Designing a minibinder against a bacterial universal stress protein

The target is a bacterial universal stress protein, and the binder is an 83-residue miniprotein.

Target sequence: MFQKILVAIDQSEISQQAFDEAITLAKATNANLMLIHVLSPFSQEYPSPVFPADPSYPGLQSEAIRVHLQQWEILEKQGIEFLKARADQAIAAGVSTEFTQSLGEPGQAICELARIWGAHLVIIGRRGYSGLQELLLSSVSNHVAHHAPCSVLIVQNPELPRTA

Starting binder: DPSPEFRFSAVFEDGRWRLVVGRRAFDLDVLTDAQRRYVIGLVEESHAFVRRREAAGELVDDRLYFRLPVLFVSAYRYYAAQQ

This is the structural model for those sequences.
């Protein structure tokens, strides 16, 4: 029986479904829920910084670093607020819930937390693709399926319609 | 010292420059000389920034080491897309 359930979340629709499934299962089994949101340096979802058109001038780097770090604090705070809102939702549904924001490669971070926390189940969403092999997993869900120290539930929408 | 996945460097190996972040590497030789020096400079200035923060007794942890590569990788992608 799954007493400790780890669910990976972001703001995607499939992640919302994975979260809803996790709440349902945790209620049915009286499990404790852990939410993880992983920030990756390789993600392309972050706002593009403004970079110099002519980068040959000296001394540009210190200001770029300073501005970047200021803007990043806002993104991290927003991520924590998102996690807290999800945790509050789960708690209101009667589920004992914790959350953490981790940094790094998503698959690795999920598996490491599952190991440290002692998860019995990891729940993760996977996007369906029109025109892709349906047996292939996304890189994150594929990594988790191969390396998690416990059972994995992959939540997936039915196959998406093919696009023209 | 940061966790291995957050370590970053600019290295010169086999006649080419690479940006290394954790286990991933990005070929800087696709950039113009000025663009490459700028990205390498971001890495070098980031190391200096971290050392100054440590010397001031301020918190240095994996969150800081994560945030810095976001900038280098974004700069690399921005300039590489112009090629």
């Amino acid at each position: 029986m799954f007493q400790k359930i780890l669910v990976a979340i972001d703001q995607s629709e499939i992640s919302q479904q994975a979260f809803d499934e996790a709440i349902t299962l945790a209620k049915a089994t009286n499990a404790n829920l852990m939410l993880i949101h992983v920030l990756s340096p390789f993600s392309q979802e972050y706002p593009s910084p403004v970079f110099p058109a002519d980068p040959s001038y000296p001394g540009l780097q210190s200001e770029a670093i300073r501005v970047h770090l200021q803007q990043w604090e806002i993104l991290e705070k927003q991520g924590i607020e998102f996690l807290k809102a999800r945790a509050d939702q789960a708690i209101a549904a009667g589920v004992s819930t914790e959350f953490t924001q981790s940094l790094g490669e998503p698959g690795q971070a999920i598996c490491e937390l599952a190991r440290i926390w002692g998860a019995h189940l990891v729940i993760i969403g996977r996007r369906g693709y029109s025109g892709l092999q349906e047996l292939l997993l996304s890189s994150v869900s594929n990594h988790v399926a191969h390396h998690a120290p416990c059972s994995v539930l992959i939540v997936q929408n039915p196959e998406l319609p093919r696009t023209a | 010292d940061p966790s291995p996945e957050f370590r970053f460097s600019a290295v010169f190996e086999d006649g080419r420059w690479r940006l290394v972040v954790g286990r991933r590497a990005f070929d800087l030789d696709v950039l113009t000389d000025a663009q490459r020096r700028y990205v390498i400079g971001l890495v070098e200035e980031s190391h200096a920034f971290v050392r100054r923060r440590e010397a001031a007794g301020e918190l240095v942890d994996d969150r800081l080491y994560f945030r810095l590569p976001v900038l280098f990788v974004s700069a690399y992608r921005y300039y590489a897309a112009q090629q």

The site comprises a long target loop containing P41, F42, P49, F51 and P55, a helical stretch from L60 to E76, and a patch around L103 to E105. The binder faces it with two helices, two strands and an N-terminal loop. All structures and outcomes here come from computational prediction, and none has been measured. Each mutant is built on, and compared with, the best design so far, called the incumbent.

When Y79F is applied, predicted binding persists essentially unchanged. In the binder's second helix, Y79 rests on target F51 and P55 and hydrogen-bonds to the backbone of target P52. Phenylalanine keeps the packing without that bond, so the hydroxyl appears dispensable. The starting design remains the incumbent.

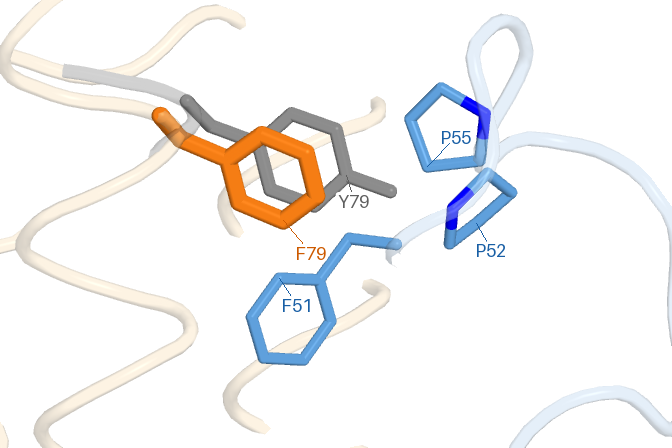
Y79F beside target F51, P52 and P55, with the old side chain in gray, the new one in orange and target residues in blue. The close-ups each come from a single predicted structure, whose polar contacts are dashed; the text goes by what most predictions agree on, which may be fewer bonds.

Carrying Y38F, L64M, F66W and Y79K, the binder is predicted to interact far more weakly than the incumbent. The original residues cover much of the site: Y38 meets target P52, P55, L60 and Q61, L64 meets target L69, and F66 lies between target P41, W72 and L103. The mutant cannot be placed reliably, so no single mutation can be blamed.

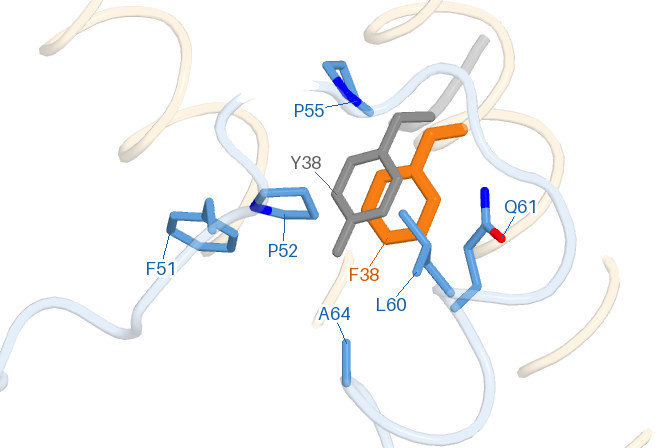
Y38F, overlaid on the earlier pose, near target P52, P55, L60 and Q61.

The L42F substitution is about neutral for predicted affinity and is not kept. On the first helix, L42 touches target Q61, and the larger ring also reaches target F51, A64 and I65. Binder E45 meanwhile loses its hydrogen bond to target S62, which may help offset the added packing.

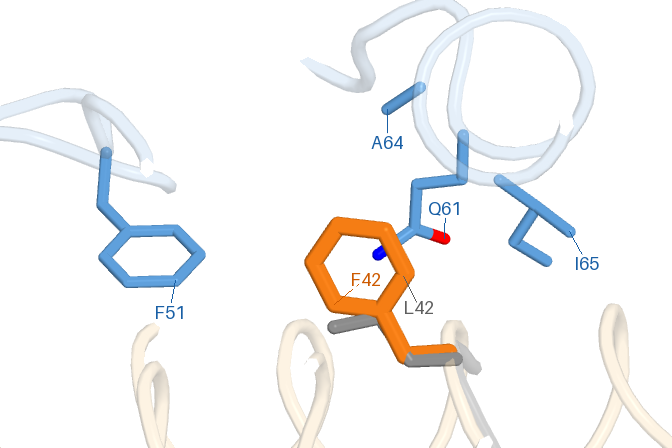
L42F with target F51, Q61, A64 and I65.

Binding with L42A is predicted to worsen. Alanine touches target L60 instead of Q61, and binder Y38 loses both its packing and its backbone hydrogen bond to target Q61. Position 42 seems to need some bulk to seat the first helix.

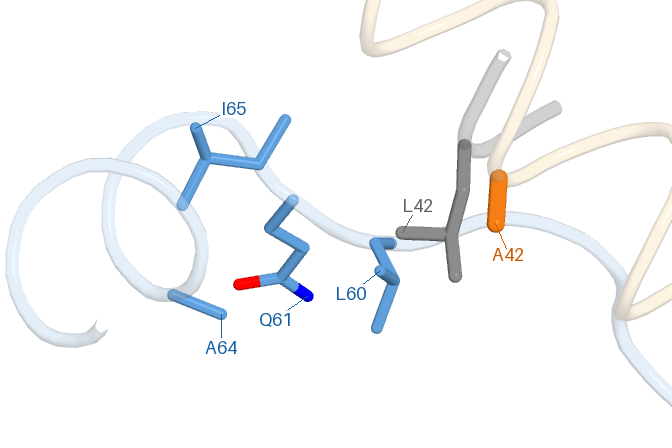
L42A with target L60, Q61, A64 and I65.

When E5R, Y38W, F49L and Y78H are applied, modelled binding strengthens, and this mutant becomes the incumbent. W38 retains the tyrosine's contacts and spreads its larger ring onto target F51 and A64. R5 hydrogen-bonds to the backbone of target L103, whereas glutamate only grazed the target. H78 stays against target F51, while L49 largely withdraws from target I65 and L69. The broader nonpolar surface of W38 is a plausible contributor, but the gain belongs to the set.

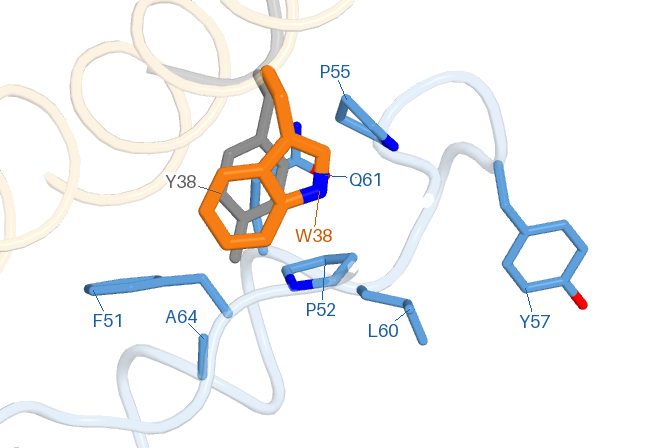
Y38W among target F51, P52, P55, L60, Q61 and A64.

Carrying F6Y, L42M, L49P and V73I, the binder forms a weaker predicted interaction than the incumbent. The contacts do not explain this well: Y6 adds hydrogen bonds to target E105, M42 keeps the leucine's partners, and I73 adds target P41. P49 gives up only marginal contacts, but proline lacks a backbone amide hydrogen and may disturb the first helix.

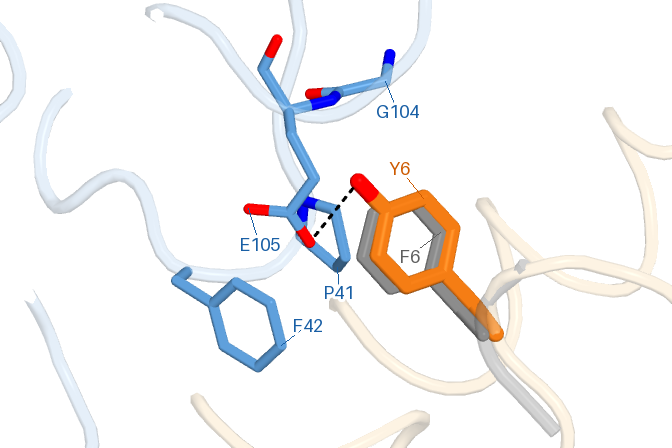
F6Y beside target P41, F42, G104 and E105.

The F6L substitution reduces predicted affinity. From the N-terminal loop, F6 spans target P41, F42, G104 and E105, whereas leucine reaches only P41. Hydrophobicity alone seems insufficient here without the reach of the ring.

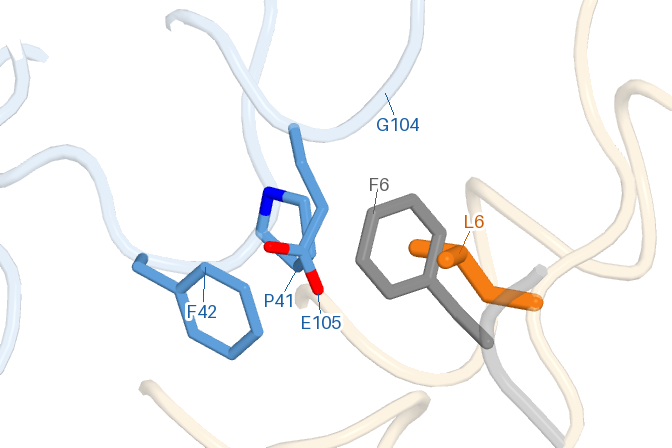
F6L beside target P41, F42, G104 and E105.

Binding with F6Y, L42G, S74A and R77Q is expected to worsen. This time Y6 finds no stable partner, and G42 scarcely meets target Q61 and I65. Q77 loses the arginine's hydrogen bond to the backbone of target F42, although A74 preserves packing on target P49 and F51. Several losses coincide, and the one at position 42 echoes L42A.

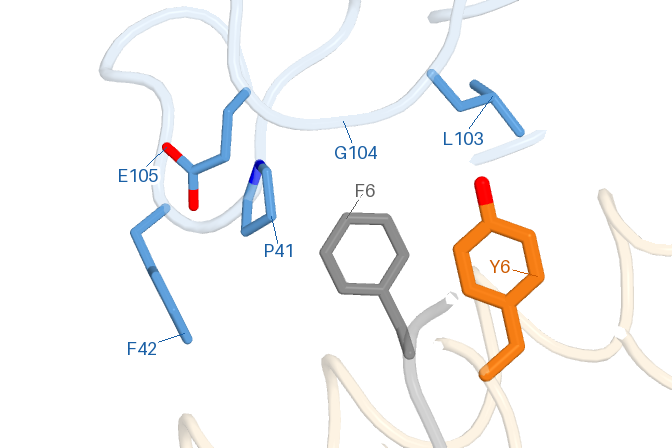
F6Y near target P41, F42, L103, G104 and E105.

When F66Y is applied, predicted binding stays about level, and the mutation is not kept. This second-helix ring remains against target L39, S40 and L103, exchanging target P41 for W72. The pocket appears to accept a hydroxyl without rewarding it.

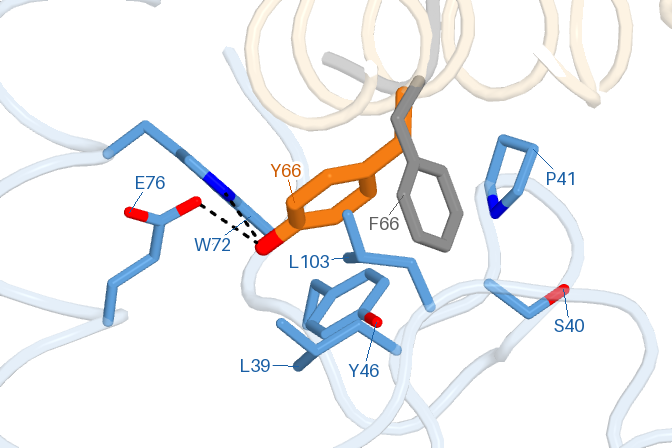
F66Y among target L39, S40, P41, W72 and L103.

Carrying V70S, the binder roughly matches the incumbent in predicted affinity. Valine packs against target P41, Y46, H68 and W72. Serine loses Y46 but hydrogen-bonds to H68 and W72, whose ring nitrogens can partner a small polar group. The bonds may compensate for reduced packing, and valine is retained.

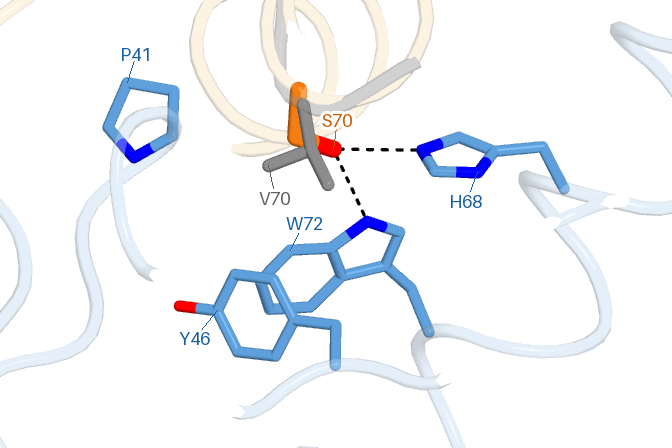
V70S with target P41, Y46, H68 and W72.

The combination of L42A, F66L, L68P and A75E sharply reduces predicted affinity, leaving no dependable model of the complex. L42A is already unfavorable alone. In addition, F66L removes a ring from beside target L103, L68P puts proline into the second helix near target L69, and A75E places a charge against target F51. Their shares cannot be separated.

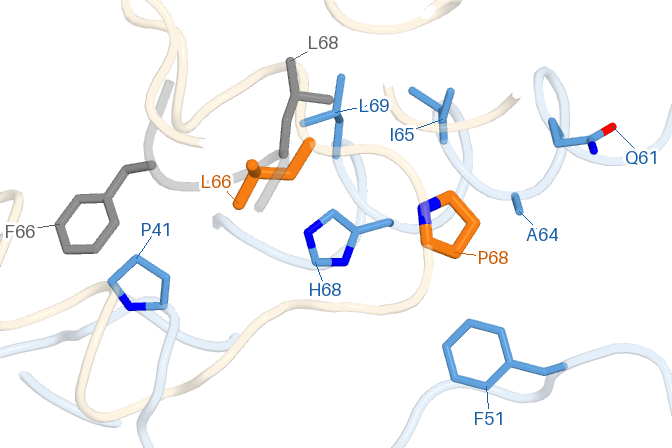
F66L and L68P, overlaid on the earlier pose, near target P41, H68 and L69.

Binding with L71K is predicted to worsen greatly, and no convincing arrangement of the complex emerges. L71 sits among target P49, F51, I65 and H68, where the target's loop meets its helix. The likely cause is the cost of burying a charged amine in this mostly nonpolar pocket.

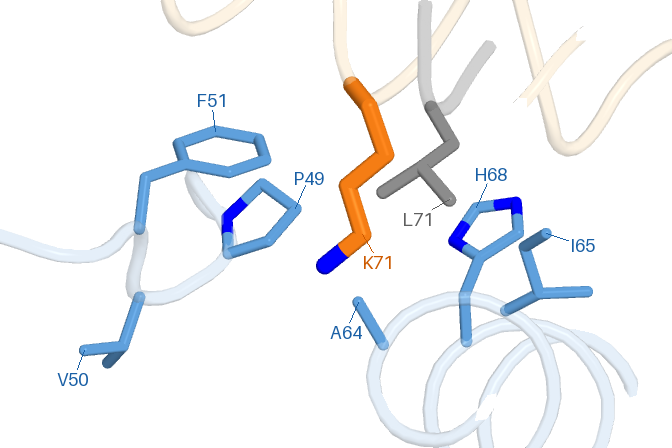
L71K, overlaid on the earlier pose, among target P49, F51, I65 and H68.

When A34W, W38I, E45V and P69I are applied, modelled binding weakens. I38 touches only target A53 and P55, surrendering most of the tryptophan's surface, and V45 cannot hydrogen-bond to target S62. W34 now meets target D54 and P55, and I69 packs on target P41, but these contacts apparently do not make up the losses.

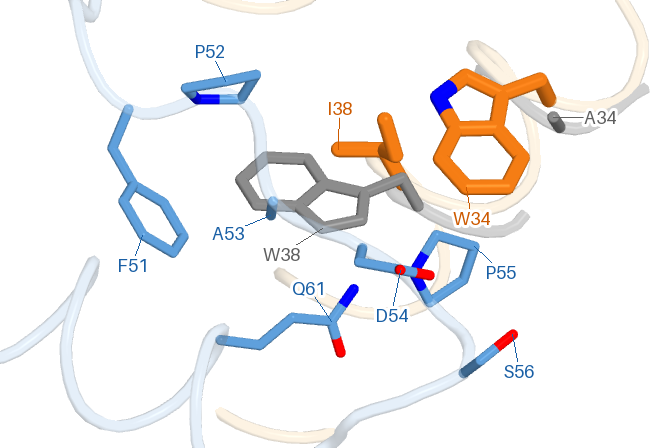
W38I and A34W along target F51 to S56 and Q61.

Carrying P69A, the binder forms a stronger predicted interaction and becomes the incumbent. Proline only brushes target P41, whereas alanine packs against it, and binder F6 shifts from target F42 to L103. Alanine also restores a backbone amide hydrogen within the second helix, which may let this central segment sit more regularly against the target.

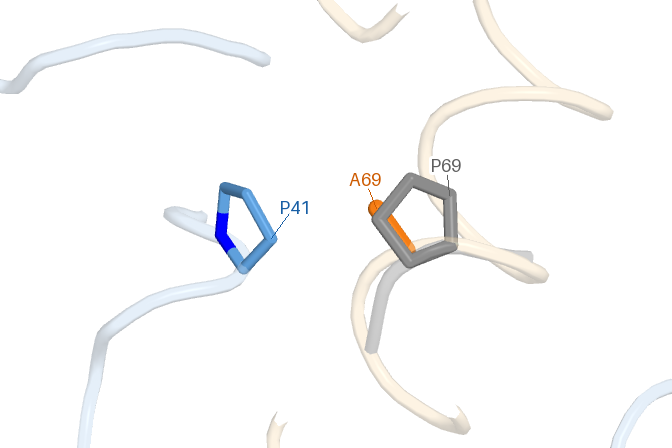
P69A beside target P41.

Together, F26W, R63K, V70F and Y79T greatly reduce predicted affinity. W26, on a binder strand, loses target F42, and K63 loses the salt bridge to target E76. T79 no longer holds target F51, P52 or P55. F70 keeps the valine's partners, although its bulk might crowd them. With losses across the interface, the cause is not isolated.

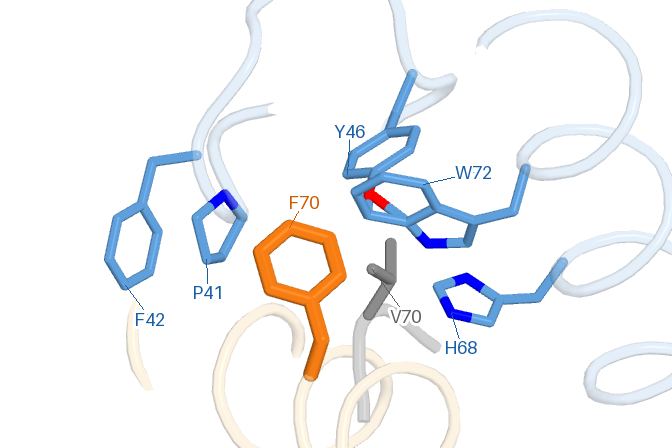
V70F among target P41, Y46, H68 and W72.

Binding with R5M, W38G, E45L and L71R is expected to worsen greatly. M5 and L45 lose hydrogen bonds to target L103 and S62, respectively, and G38 leaves the tryptophan's broad patch almost bare. R71 bonds to the backbone of target F51 but stops packing on F51 and I65. This agrees with L71K in suggesting that charge suits the pocket poorly.

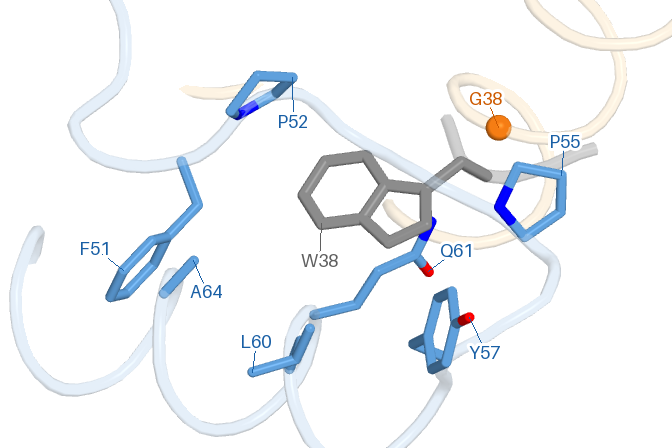
W38G near target F51, P52, P55, L60, Q61 and A64.

When R5E is applied, predicted binding persists about unchanged, and arginine is retained. The restored glutamate loses the hydrogen bond to target L103 and only skims target L103 and G104. That bond thus appears inessential, and E5R is unlikely to explain the earlier gain by itself.

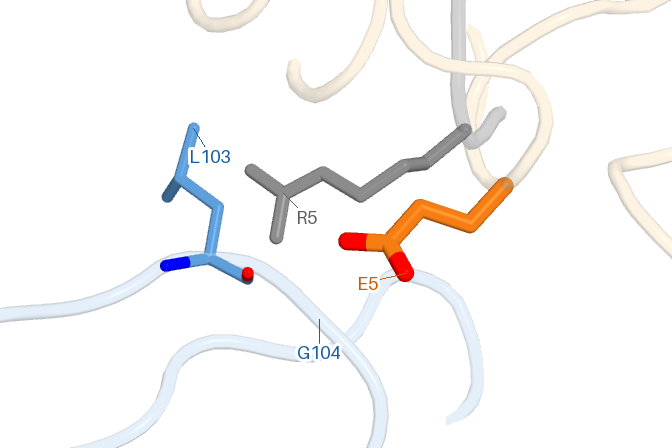
R5E beside target L103 and G104.

Carrying V21M, W38Y, V70F and R77Y, the binder interacts far more weakly than the incumbent in the prediction. Y38 gives up target F51 and A64. M21 all but leaves target F42, and Y77 forfeits the arginine's hydrogen bonds to the backbone of target F42 and S43. F70 adds target P49, yet again belongs to a much poorer mutant, though it is never tested alone.

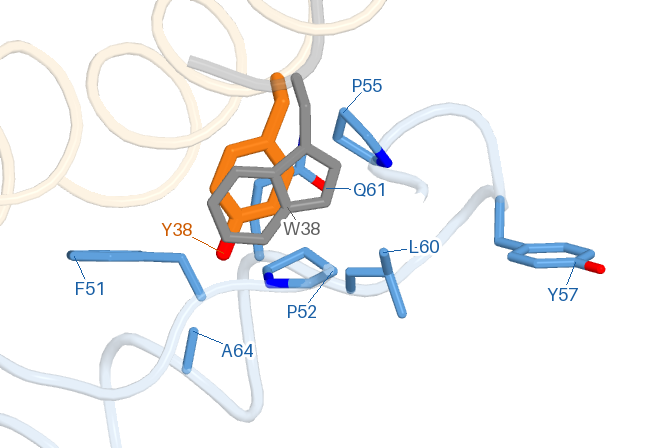
W38Y among target F51, P52, P55, L60, Q61 and A64.

The best design overall carries E5R, Y38W, F49L, P69A and Y78H. Its interface is modelled with confidence, and its predicted binding is far better than that of the starting design.

Final binder: DPSPRFRFSAVFEDGRWRLVVGRRAFDLDVLTDAQRRWVIGLVEESHALVRRREAAGELVDDRLYFRLAVLFVSAYRHYAAQQ

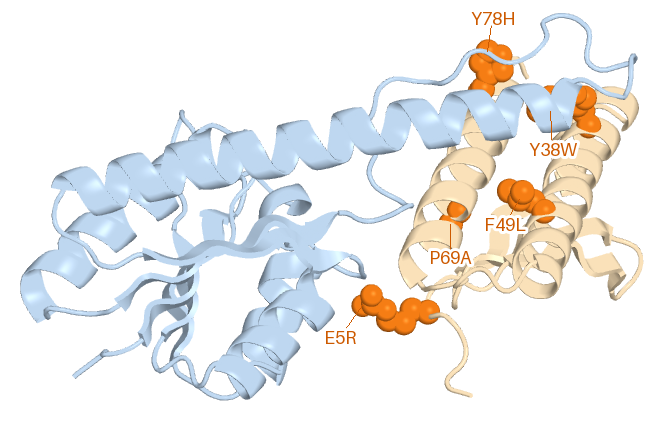
The final complex, with the target in pale blue, the binder in pale orange and side chains that differ from the start as orange spheres.

For this target, the predictions favor a largely nonpolar binder face spanning the loop and helix. Single mutations support leucine at 71 in the pocket formed by target P49, F51, I65 and H68, phenylalanine at 6 near target P41 and G104, leucine or phenylalanine at 42 against target Q61, and alanine over proline at 69. Either phenylalanine or tyrosine serves at 66 and 79, and either valine or serine at 70, while position 5 accepts both charges.

Combined mutants point, less certainly, to tryptophan at 38 across target F51 to A64, and to keeping V21, F26 and R77 around target F42, R63 opposite target E76, and E45 beside target S62. The predictions disfavor charge at 71 and smaller side chains at 6 and 42, and they suggest caution with helical prolines, bulk at 70 and loss of the ring at 38 or 79. Additional contacts or hydrogen bonds do not by themselves ensure better predicted binding.